The target is a DUF3908 family protein from Clostridium.

Target sequence: MEINFEELYNVFKAKSAWDSNYKKEYTLFNGIKKLIDVEAIKAIYPKNLFVEEENLKVIILTDTSICLFELLDSNKLNGFCTSRGSIGSLNIDMDCEYRGNNQLEIKFYDKESIILNGEKDTNEYYRDKMNEKIREIFKELS

Starting minibinder: MSKTERIALMMFKKARKKGPDELFENMINFLREYIEEGGSEDFPLDDEDIEMLELLILYLEASDPKELEKFKKEMEELEKEE

Structure prediction before any mutation:
């Protein structure tokens, strides 16, 4: 599975049809589809992808904005979208070793930072793809 | 047991019989063949059936080894109830 909106949406649609534990994630992606023009998405980062006991938090970049969405226990979609101009700095900590981990902190002037960490934000099977996505997001925002 | 679950179990058993080491590769191939044939004469597939089976194929293709082991156990439990 590649990490993009279309594949994530279709995968969660399929997983929710066969495992009710994925209905929350499918509901979240349906909600995002109502709010964001899919063609406008430049990058997507599914924080806590397949992490047990953690809420999936979907970060979306468009040309002008950075957004974060999650589904609360009451089937309530919660999130924000803000201008990319609200970003004060990017702090990258990249382990340059073979299959090294990446951490990106996106610091805003007026709200809590978003922290991306490849090994913390997914399971062992998607770790390398998440770390690749972190590098992509750094390039997109810098 | 739903129609889609019956087809899934049928393809699982067929795939396991062909070669347990390639279980899910075989199951995906048998599901694709079954969709292309439109089911069987006694058990034809409608559009909704085809959509559900295509979702099953995507589920199997997108699953990691831990998820596939869970699915295998679920199919084995359905087999016991048969």
């Amino acid at each position: 599975m590649e990490i993009n909106f279309e594949e994530l949406y279709n995968v969660f649609k399929a997983k929710s049809a066969w495992d009710s534990n994925y209905k929350k994630e499918y509901t979240l992606f349906n909600g995002i589809k109502k709010l964001i023009d899919v063609e406008a998405i430049k990058a997507i980062y599914p924080k806590n992808l397949f992490v047990e006991e953690e809420n999936l938090k979907v970060i979306i970049l468009t040309d002008t904005s950075i957004c974060l969405f999650e589904l609360l226990d009451s089937n309530k979609l919660n999130g924000f979208c803000t201008s990319r101009g609200s970003i004060g700095s990017l702090n990258i900590d990249m382990d340059c070793e073979y299959r090294g981990n990446n951490q990106l902190e996106i610091k805003f002037y007026d709200k809590e930072s978003i922290i991306l960490n490849g090994e913390k934000d997914t399971n062992e099977y998607y770790r390398d793809k998440m770390n690749e996505k972190i590098r992509e997001i750094f390039k997109e925002l810098s | 047991m739903s129609k889609t679950e019956r087809i899934a179990l049928m393809m699982f058993k067929k795939a396991r019989k062909k070669g347990p080491d390639e279980l899910f590769e075989n199951m995906i191939n048998f599901l694709r063949e079954y969709i292309e044939e439109g089911g069987s004469e006694d058990f034809p597939l409608d559009d909704e059936d085809i959509e559900m089976l295509e979702l099953l194929i995507l589920y199997l293709e997108a699953s990691d080894p831990k998820e596939l082991e869970k699915f295998k156990k679920e199919m084995e439990e359905l087999e016991k109830e048969e």

All the structures and binding effects described here are computed, and none has been measured.

## Variant 1: E51W and Y59W

The E51W/Y59W variant is predicted to bind far less tightly than the starting sequence. In the binder's helix 3, E51 forms a salt bridge with target K13, and Y59 lies against target A14, K15 and W18. With both tryptophans in place, the binder has no reliable position on the target. The lost charge or the added bulk could be responsible, and the starting sequence remains the parent.

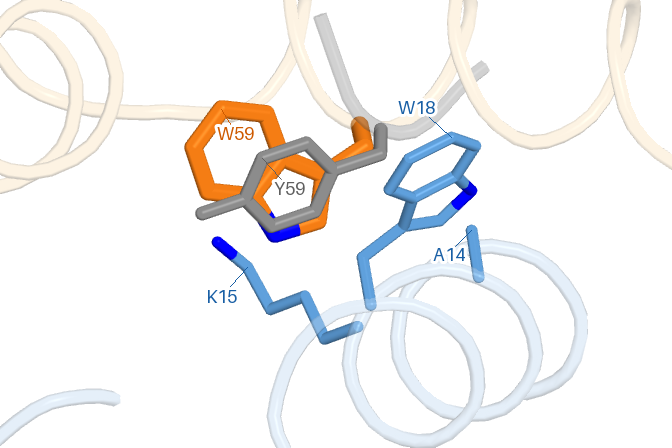
Y59W, with the old side chain in gray, the new one in orange, and target A14, K15 and W18 in blue. These views use one predicted model apiece and draw its polar contacts as dashes; only those that persist from model to model count as bonds in the text.

## Variant 2: M52Q and E74K

The M52Q/E74K variant's affinity is estimated to be higher than that of the parent sequence. M52, in helix 3, only grazes target A17 and W18, and the glutamine makes no lasting contact. In helix 4, E74 has no consistent partner, whereas the lysine just reaches target W18. Binder E5 and F71 also settle against that tryptophan, while hydrogen bonds to target Y126 and N123 disappear. Better enclosure of W18 may explain the gain, and both mutations are carried forward.

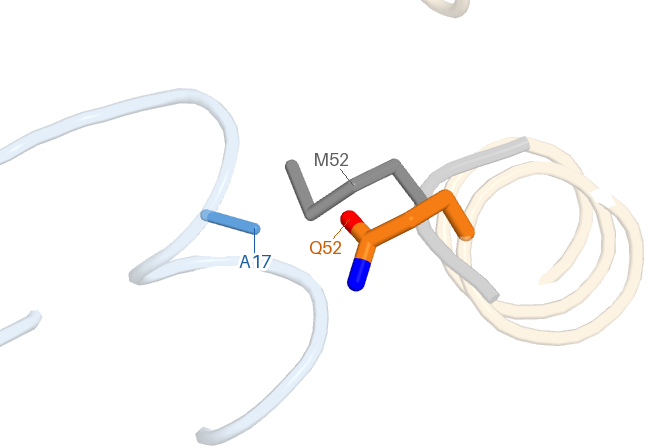
M52Q beside target A17.

## Variant 3: Y59A and A62T

With Y59A and A62T, both in helix 3, predicted association is favored over that of the parent sequence. Alanine 59 gives up the tyrosine's contact with target W18 but still meets target A14 and K15. Threonine 62, like the alanine before it, rests on target V11 and hydrogen-bonds through its backbone to K15. Nearby, binder S63 gains a hydrogen bond to the same lysine. Removing the ring may let this stretch fit more closely around K15, though the two mutations cannot be separated. Both are kept.

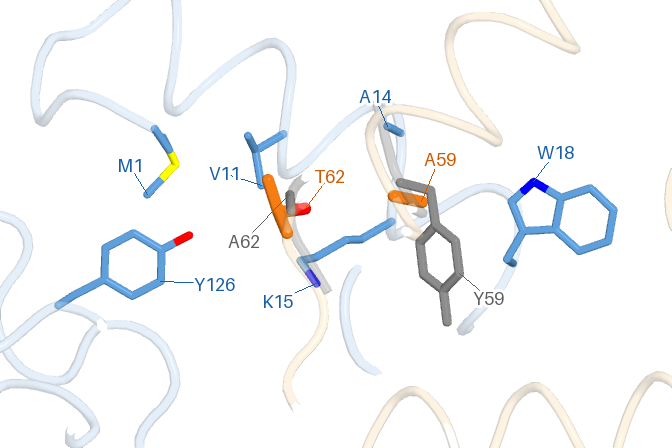
A62T and Y59A among target V11, A14, K15 and W18.

## Variant 4: L56V and E67L

Computed against the parent sequence, L56V with E67L is strongly negative for binding. L56 in helix 3 leans on target W18, while E67 in helix 4 pairs with target K15 and both touches and hydrogen-bonds to target Y22. The variant yields no dependable complex. Valine has less reach than leucine, and leucine cannot replace a carboxylate's polar bonds, so either mutation could do the damage. Neither is kept.

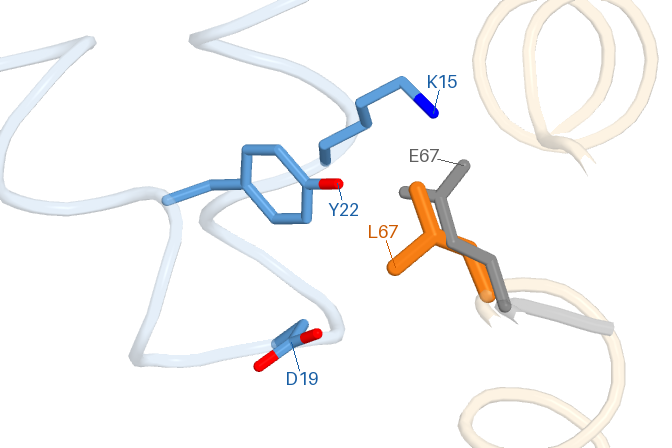
E67L near target K15, D19 and Y22.

## Variant 5: E5L and K70Y

E5L and K70Y together likely make a much poorer binder than the parent sequence. Position 5, in helix 1, touches target W18 as either residue. In helix 4, K70 forms a salt bridge with target D19, whereas the tyrosine merely lies against it, and binder K74 loses its packing on W18. Leaving the aspartate beside a neutral ring without its charge partner is a plausible cost. The pair is dropped.

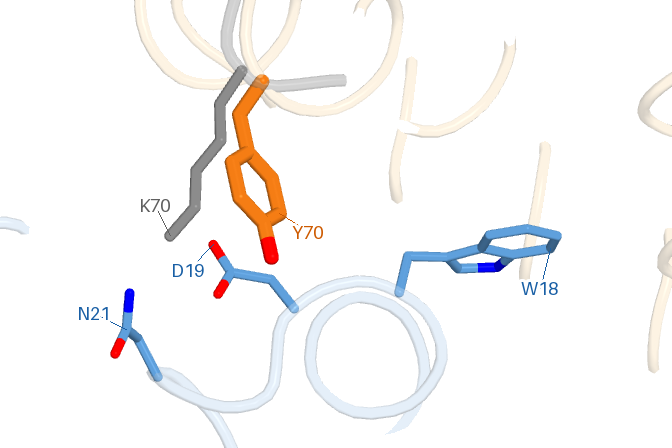
K70Y with target W18, D19 and N21.

## Variant 6: L58I and A59E

As for L58I with A59E, the modelled binder holds the target far more loosely than the parent sequence does. Isoleucine 58 retains the leucine's contacts with target N10, V11 and A14. Glutamate 59 trades target A14 for W18 and forms a salt bridge with target K15, but binder S63 loses its bond to that lysine and binder E67 its packing on target Y22. The new carboxylate may disturb a lysine that already has good partners. The parent stands.

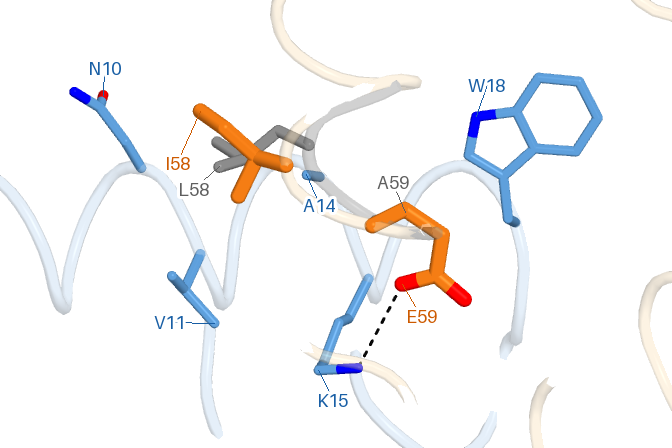
L58I and A59E facing target N10, V11, A14, K15 and W18.

## Variant 7: L58I and F71L

The L58I/F71L complex is predicted to be less tight than that of the parent sequence. Position 58 again keeps its neighbors, and position 71 in helix 4 still meets target W18. The losses lie elsewhere: binder A59 comes off target K15, and binder K70 loses its salt bridge with target D19. Even conservative changes of shape may shift how the helices sit, and these are not retained.

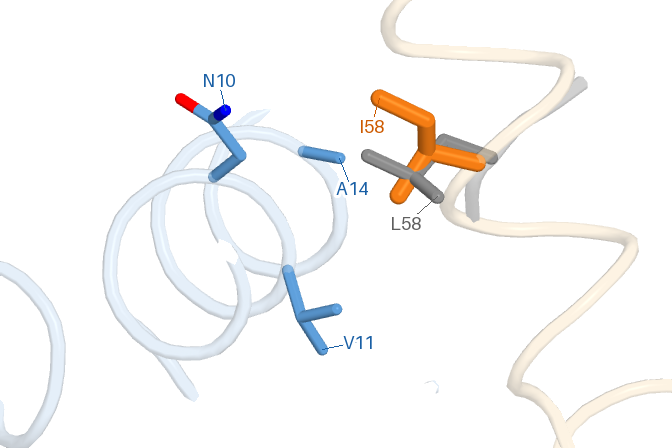
L58I against target N10, V11 and A14.

## Variant 8: K74E

The estimated affinity of K74E, which restores the original residue, is lower than that of the parent sequence. The lysine now lies against target W18, which the glutamate only brushes. A long, positively charged side chain generally suits an electron-rich indole better than a carboxylate does. This lone reversion suggests that E74K contributed to the gain in variant 2, and the lysine stays.

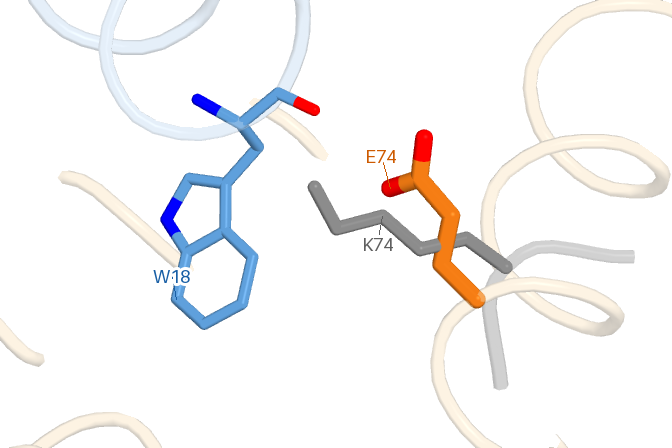
K74E next to target W18.

## Variant 9: A59V and P65S

For the binder carrying A59V and P65S, predicted association is heavily disfavored relative to the parent sequence. Valine 59 touches target A14 and K15 as alanine does, but binder L58 loses A14 and binder T62 loses target V11. P65, at the start of helix 4, sits on target Y125, a contact serine does not maintain. The branched valine may prop helix 3 away while the serine releases the adjoining turn. Both are discarded.

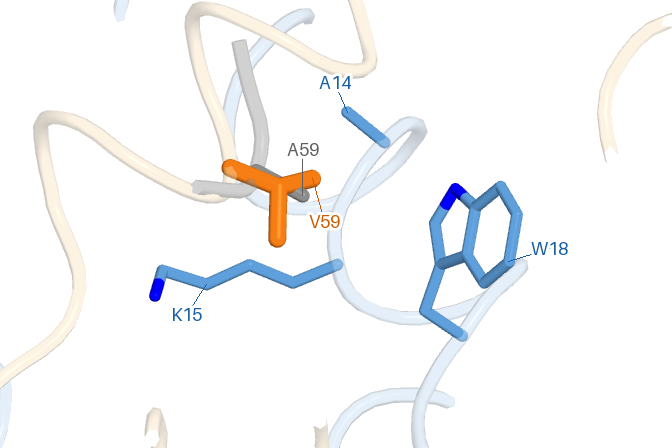
A59V opposite target A14, K15 and W18.

## Variant 10: P65G

Compared with the parent sequence, the computed effect of P65G is negative for binding. Glycine loses the proline's contact with target Y125, and binder D64 and T4 come away from target Y125 and W18 respectively. Binder E67 also ends up near the like-charged target D19. Proline offers a nonpolar ring to the tyrosine and restricts the backbone, and both properties probably help here. P65 stays.

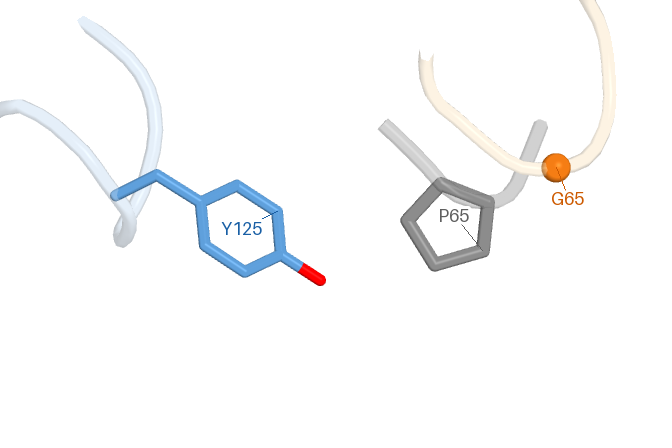
P65G beside target Y125.

## Variant 11: K66Y

K66Y likely gives a poorer binder than the parent sequence. This helix 4 position makes only glancing contact with target E52 as either lysine or tyrosine, so the contacts do not explain the result. Losing a longer-range attraction to the glutamate is one possibility. The lysine is retained.

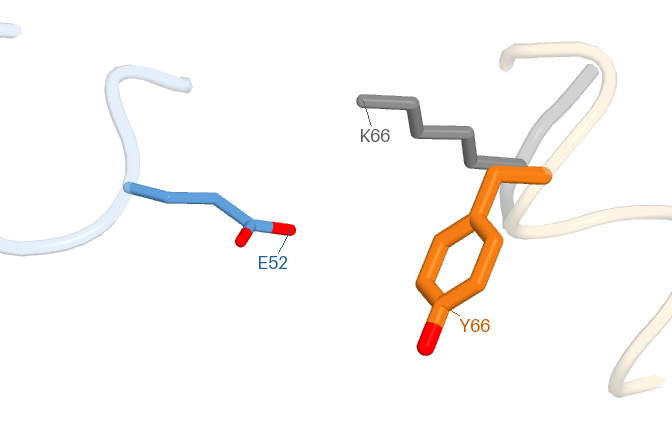
K66Y near target E52.

## Variant 12: L58W

With L58W, the binder is expected to hold the target far more loosely than the parent sequence does. Leucine covers target N10, V11 and A14, whereas tryptophan lies on target E7 and N10, leaving the small hydrophobic patch. Binder A59 and T62 lose contacts with target K15, and binder E67 its packing on target Y22. Hydrogen bonds gained to target Y126 and N123 evidently do not compensate. The indole seems too large for the leucine's place and is not kept.

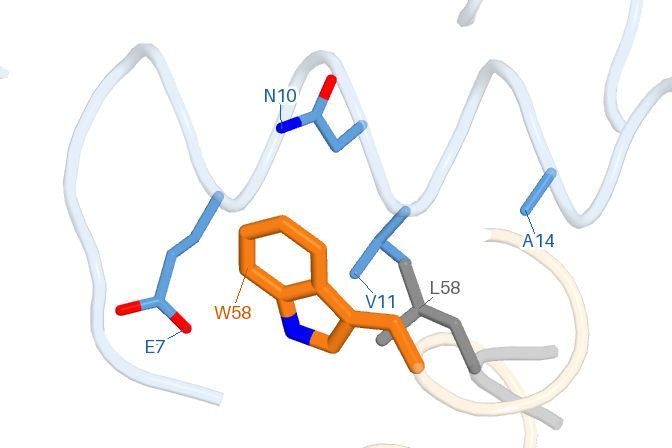
L58W with target E7, N10, V11 and A14.

## Variant 13: E5K and K74M

The E5K/K74M variant is predicted to bind about as tightly as the parent sequence. Both positions touch target W18 before and after. A long side chain against the ring may matter more at 74 than a positive charge, although the two mutations could also offset each other. The parent is unchanged.

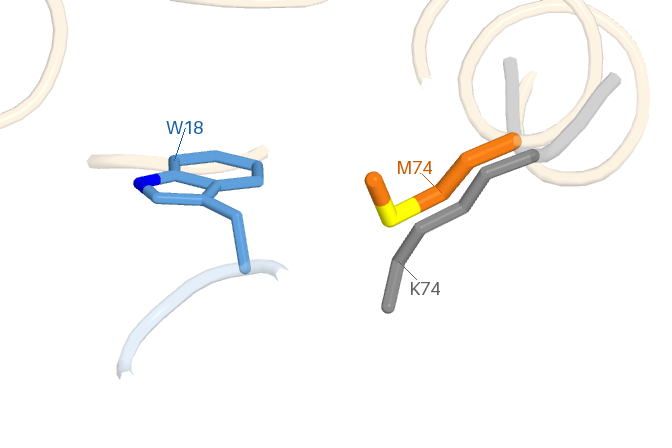
K74M alongside target W18.

## Variant 14: L55K

The L55K variant's affinity is estimated to exceed that of the parent sequence. In helix 3, the lysine keeps the leucine's contacts with target K13 and A14 and extends to target A17. Binder Q52 now engages too, hydrogen-bonding to the backbone of A17, lying against target W18 and bonding to it through its own backbone.

There are costs: K55 sits near the like-charged target K13, which loses its salt bridge with binder E51, and binder E5 and A59 let go of W18 and A14 respectively. The lysine's longer reach and the new bonds around Q52 appear to outweigh them. L55K joins the parent sequence.

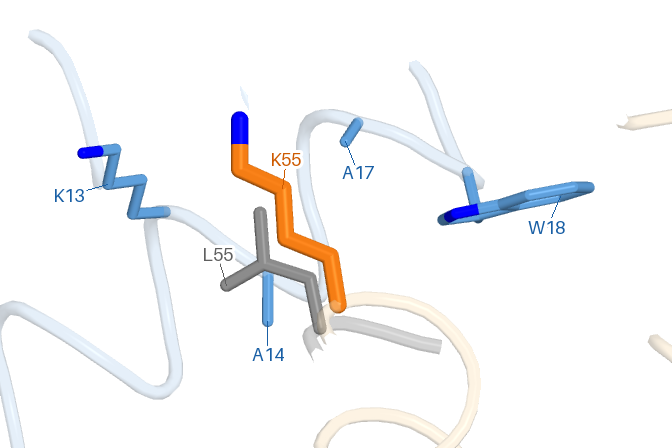
L55K among target K13, A14, A17 and W18.

## Variant 15: Q52N

For the binder carrying Q52N, modelled association is strongly disfavored relative to the parent sequence. Asparagine keeps none of the glutamine's interactions with target A17 and W18, and binder K55 also leaves A17. Binder E5, A59 and E67 regain some packing without rescuing the design. The amide is the same but one methylene closer to the backbone, so reach is the likely explanation. Q52 stays.

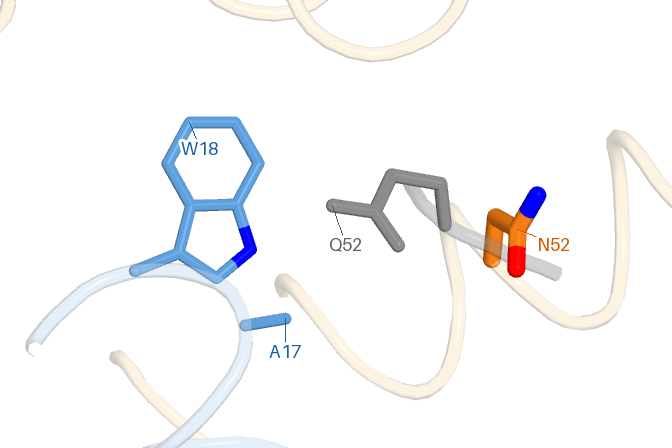
Q52N beside target A17 and W18.

## Variant 16: T62V and D64P

Computed against the parent sequence, T62V with D64P is sharply negative for binding. T62 contacts target V11 and K15, while D64, in the loop after helix 3, hydrogen-bonds to target N123 and rests on target Y125. The variant cannot be placed with confidence. Valine removes a hydroxyl, and proline removes a carboxylate while constraining the loop, so either could upset this turn. Neither is adopted.

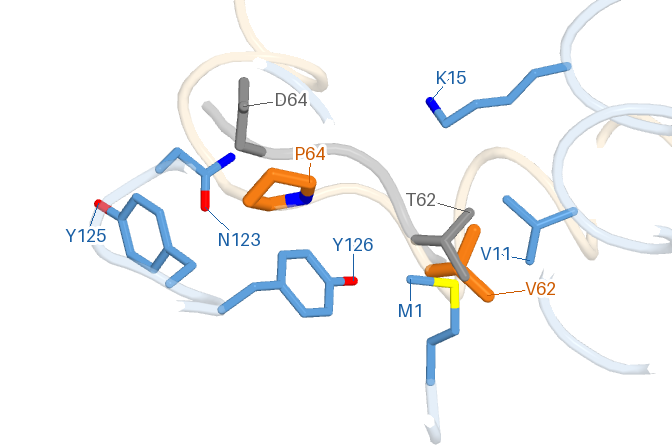
T62V and D64P with target V11, K15, N123, Y125 and Y126.

## Variant 17: L58W and A59D

L58W and A59D together likely make a far poorer binder than the parent sequence. In the parent, L58 covers target N10, V11 and A14, and A59 touches target K15, but the variant has no well-defined binding mode. L58W was already very costly alone, so the aspartate's share is unknown. The pair is dropped.

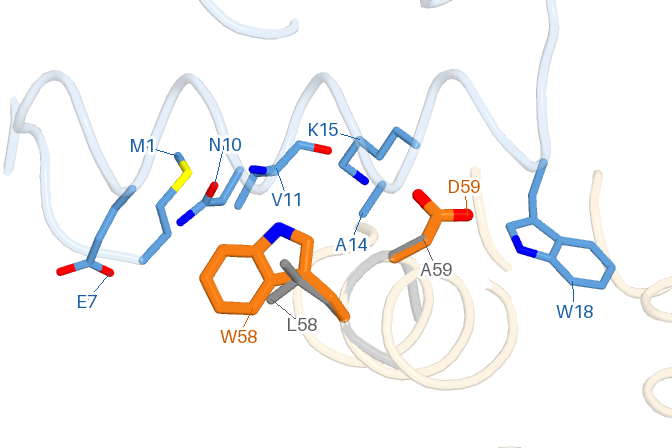
L58W and A59D, laid onto the parent's pose, near target N10, V11, A14, K15 and W18.

## Variant 18: A59Y and S63W

As for A59Y with S63W, predicted binding is much looser than for the parent sequence. A59 and the loop residue S63 both meet target K15, the serine through a hydrogen bond, and no trustworthy arrangement emerges once they are replaced. Tyrosine 59 was compatible with a bound complex in the starting design, so the tryptophan, or both rings together, may crowd the lysine. The parent is retained.

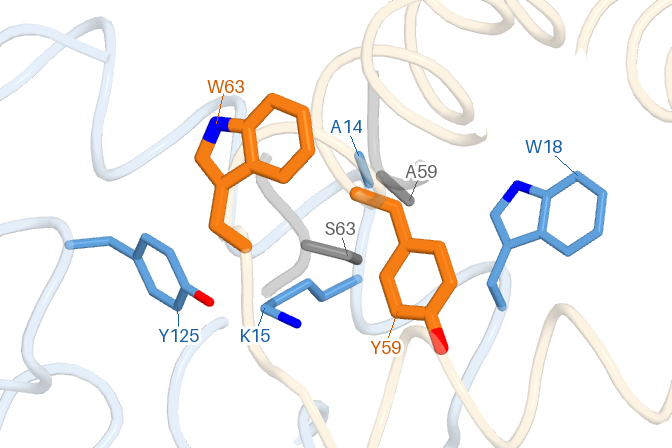
A59Y and S63W with target A14, K15, W18 and Y125.

## The final design

The best design carries M52Q, L55K, Y59A, A62T and E74K. It is predicted to bind far better than the starting sequence, with a confidently modelled interface.

Final sequence: MSKTERIALMMFKKARKKGPDELFENMINFLREYIEEGGSEDFPLDDEDIEQLEKLILALETSDPKELEKFKKKMEELEKEE

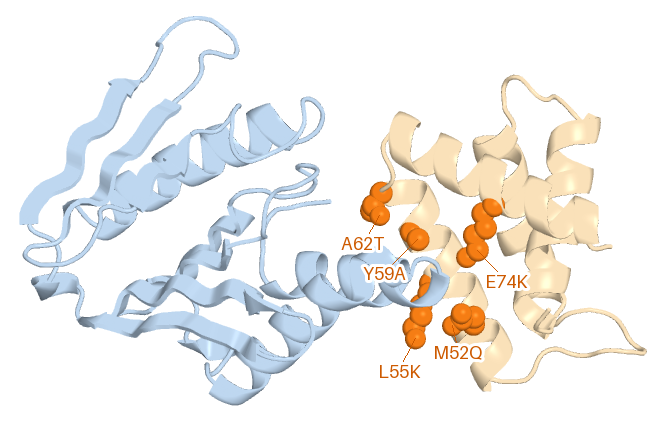
The final complex, with the target in pale blue, the binder in pale orange and the side chains that differ from the start as orange spheres.

## What this target wants

The predictions favor a binder that follows the target helix from N10 to W18 and surrounds that tryptophan, here with binder T4, A8, Q52, L56 and K74. Reach appears to matter at this end. Glutamine is strongly preferred to asparagine at 52, and lysine to leucine at 55 by a plainer margin, despite the nearby target K13. At 74, lysine, which finally bonds to the backbone of target W18, does better than glutamate, and methionine may be tolerated.

In the middle of the interface, they favor leucine at binder position 58 over target V11 and A14. Around target K15, they favor compact residues, A59, T62 and S63, with E67 supplying the opposite charge, though that evidence comes from paired mutations. At the far end, the preferred binder keeps D64 and P65 against target Y125, and K66 paired with target E52.

They disfavor tryptophan at binder position 58, glycine at 65 and tyrosine at 66. Every variant that enlarged residue 59, or replaced E67 or K70 with a neutral residue, also fared much worse, always alongside another mutation. Added bulk along the central stretch of helix 3 and the loop that follows is the main thing to avoid.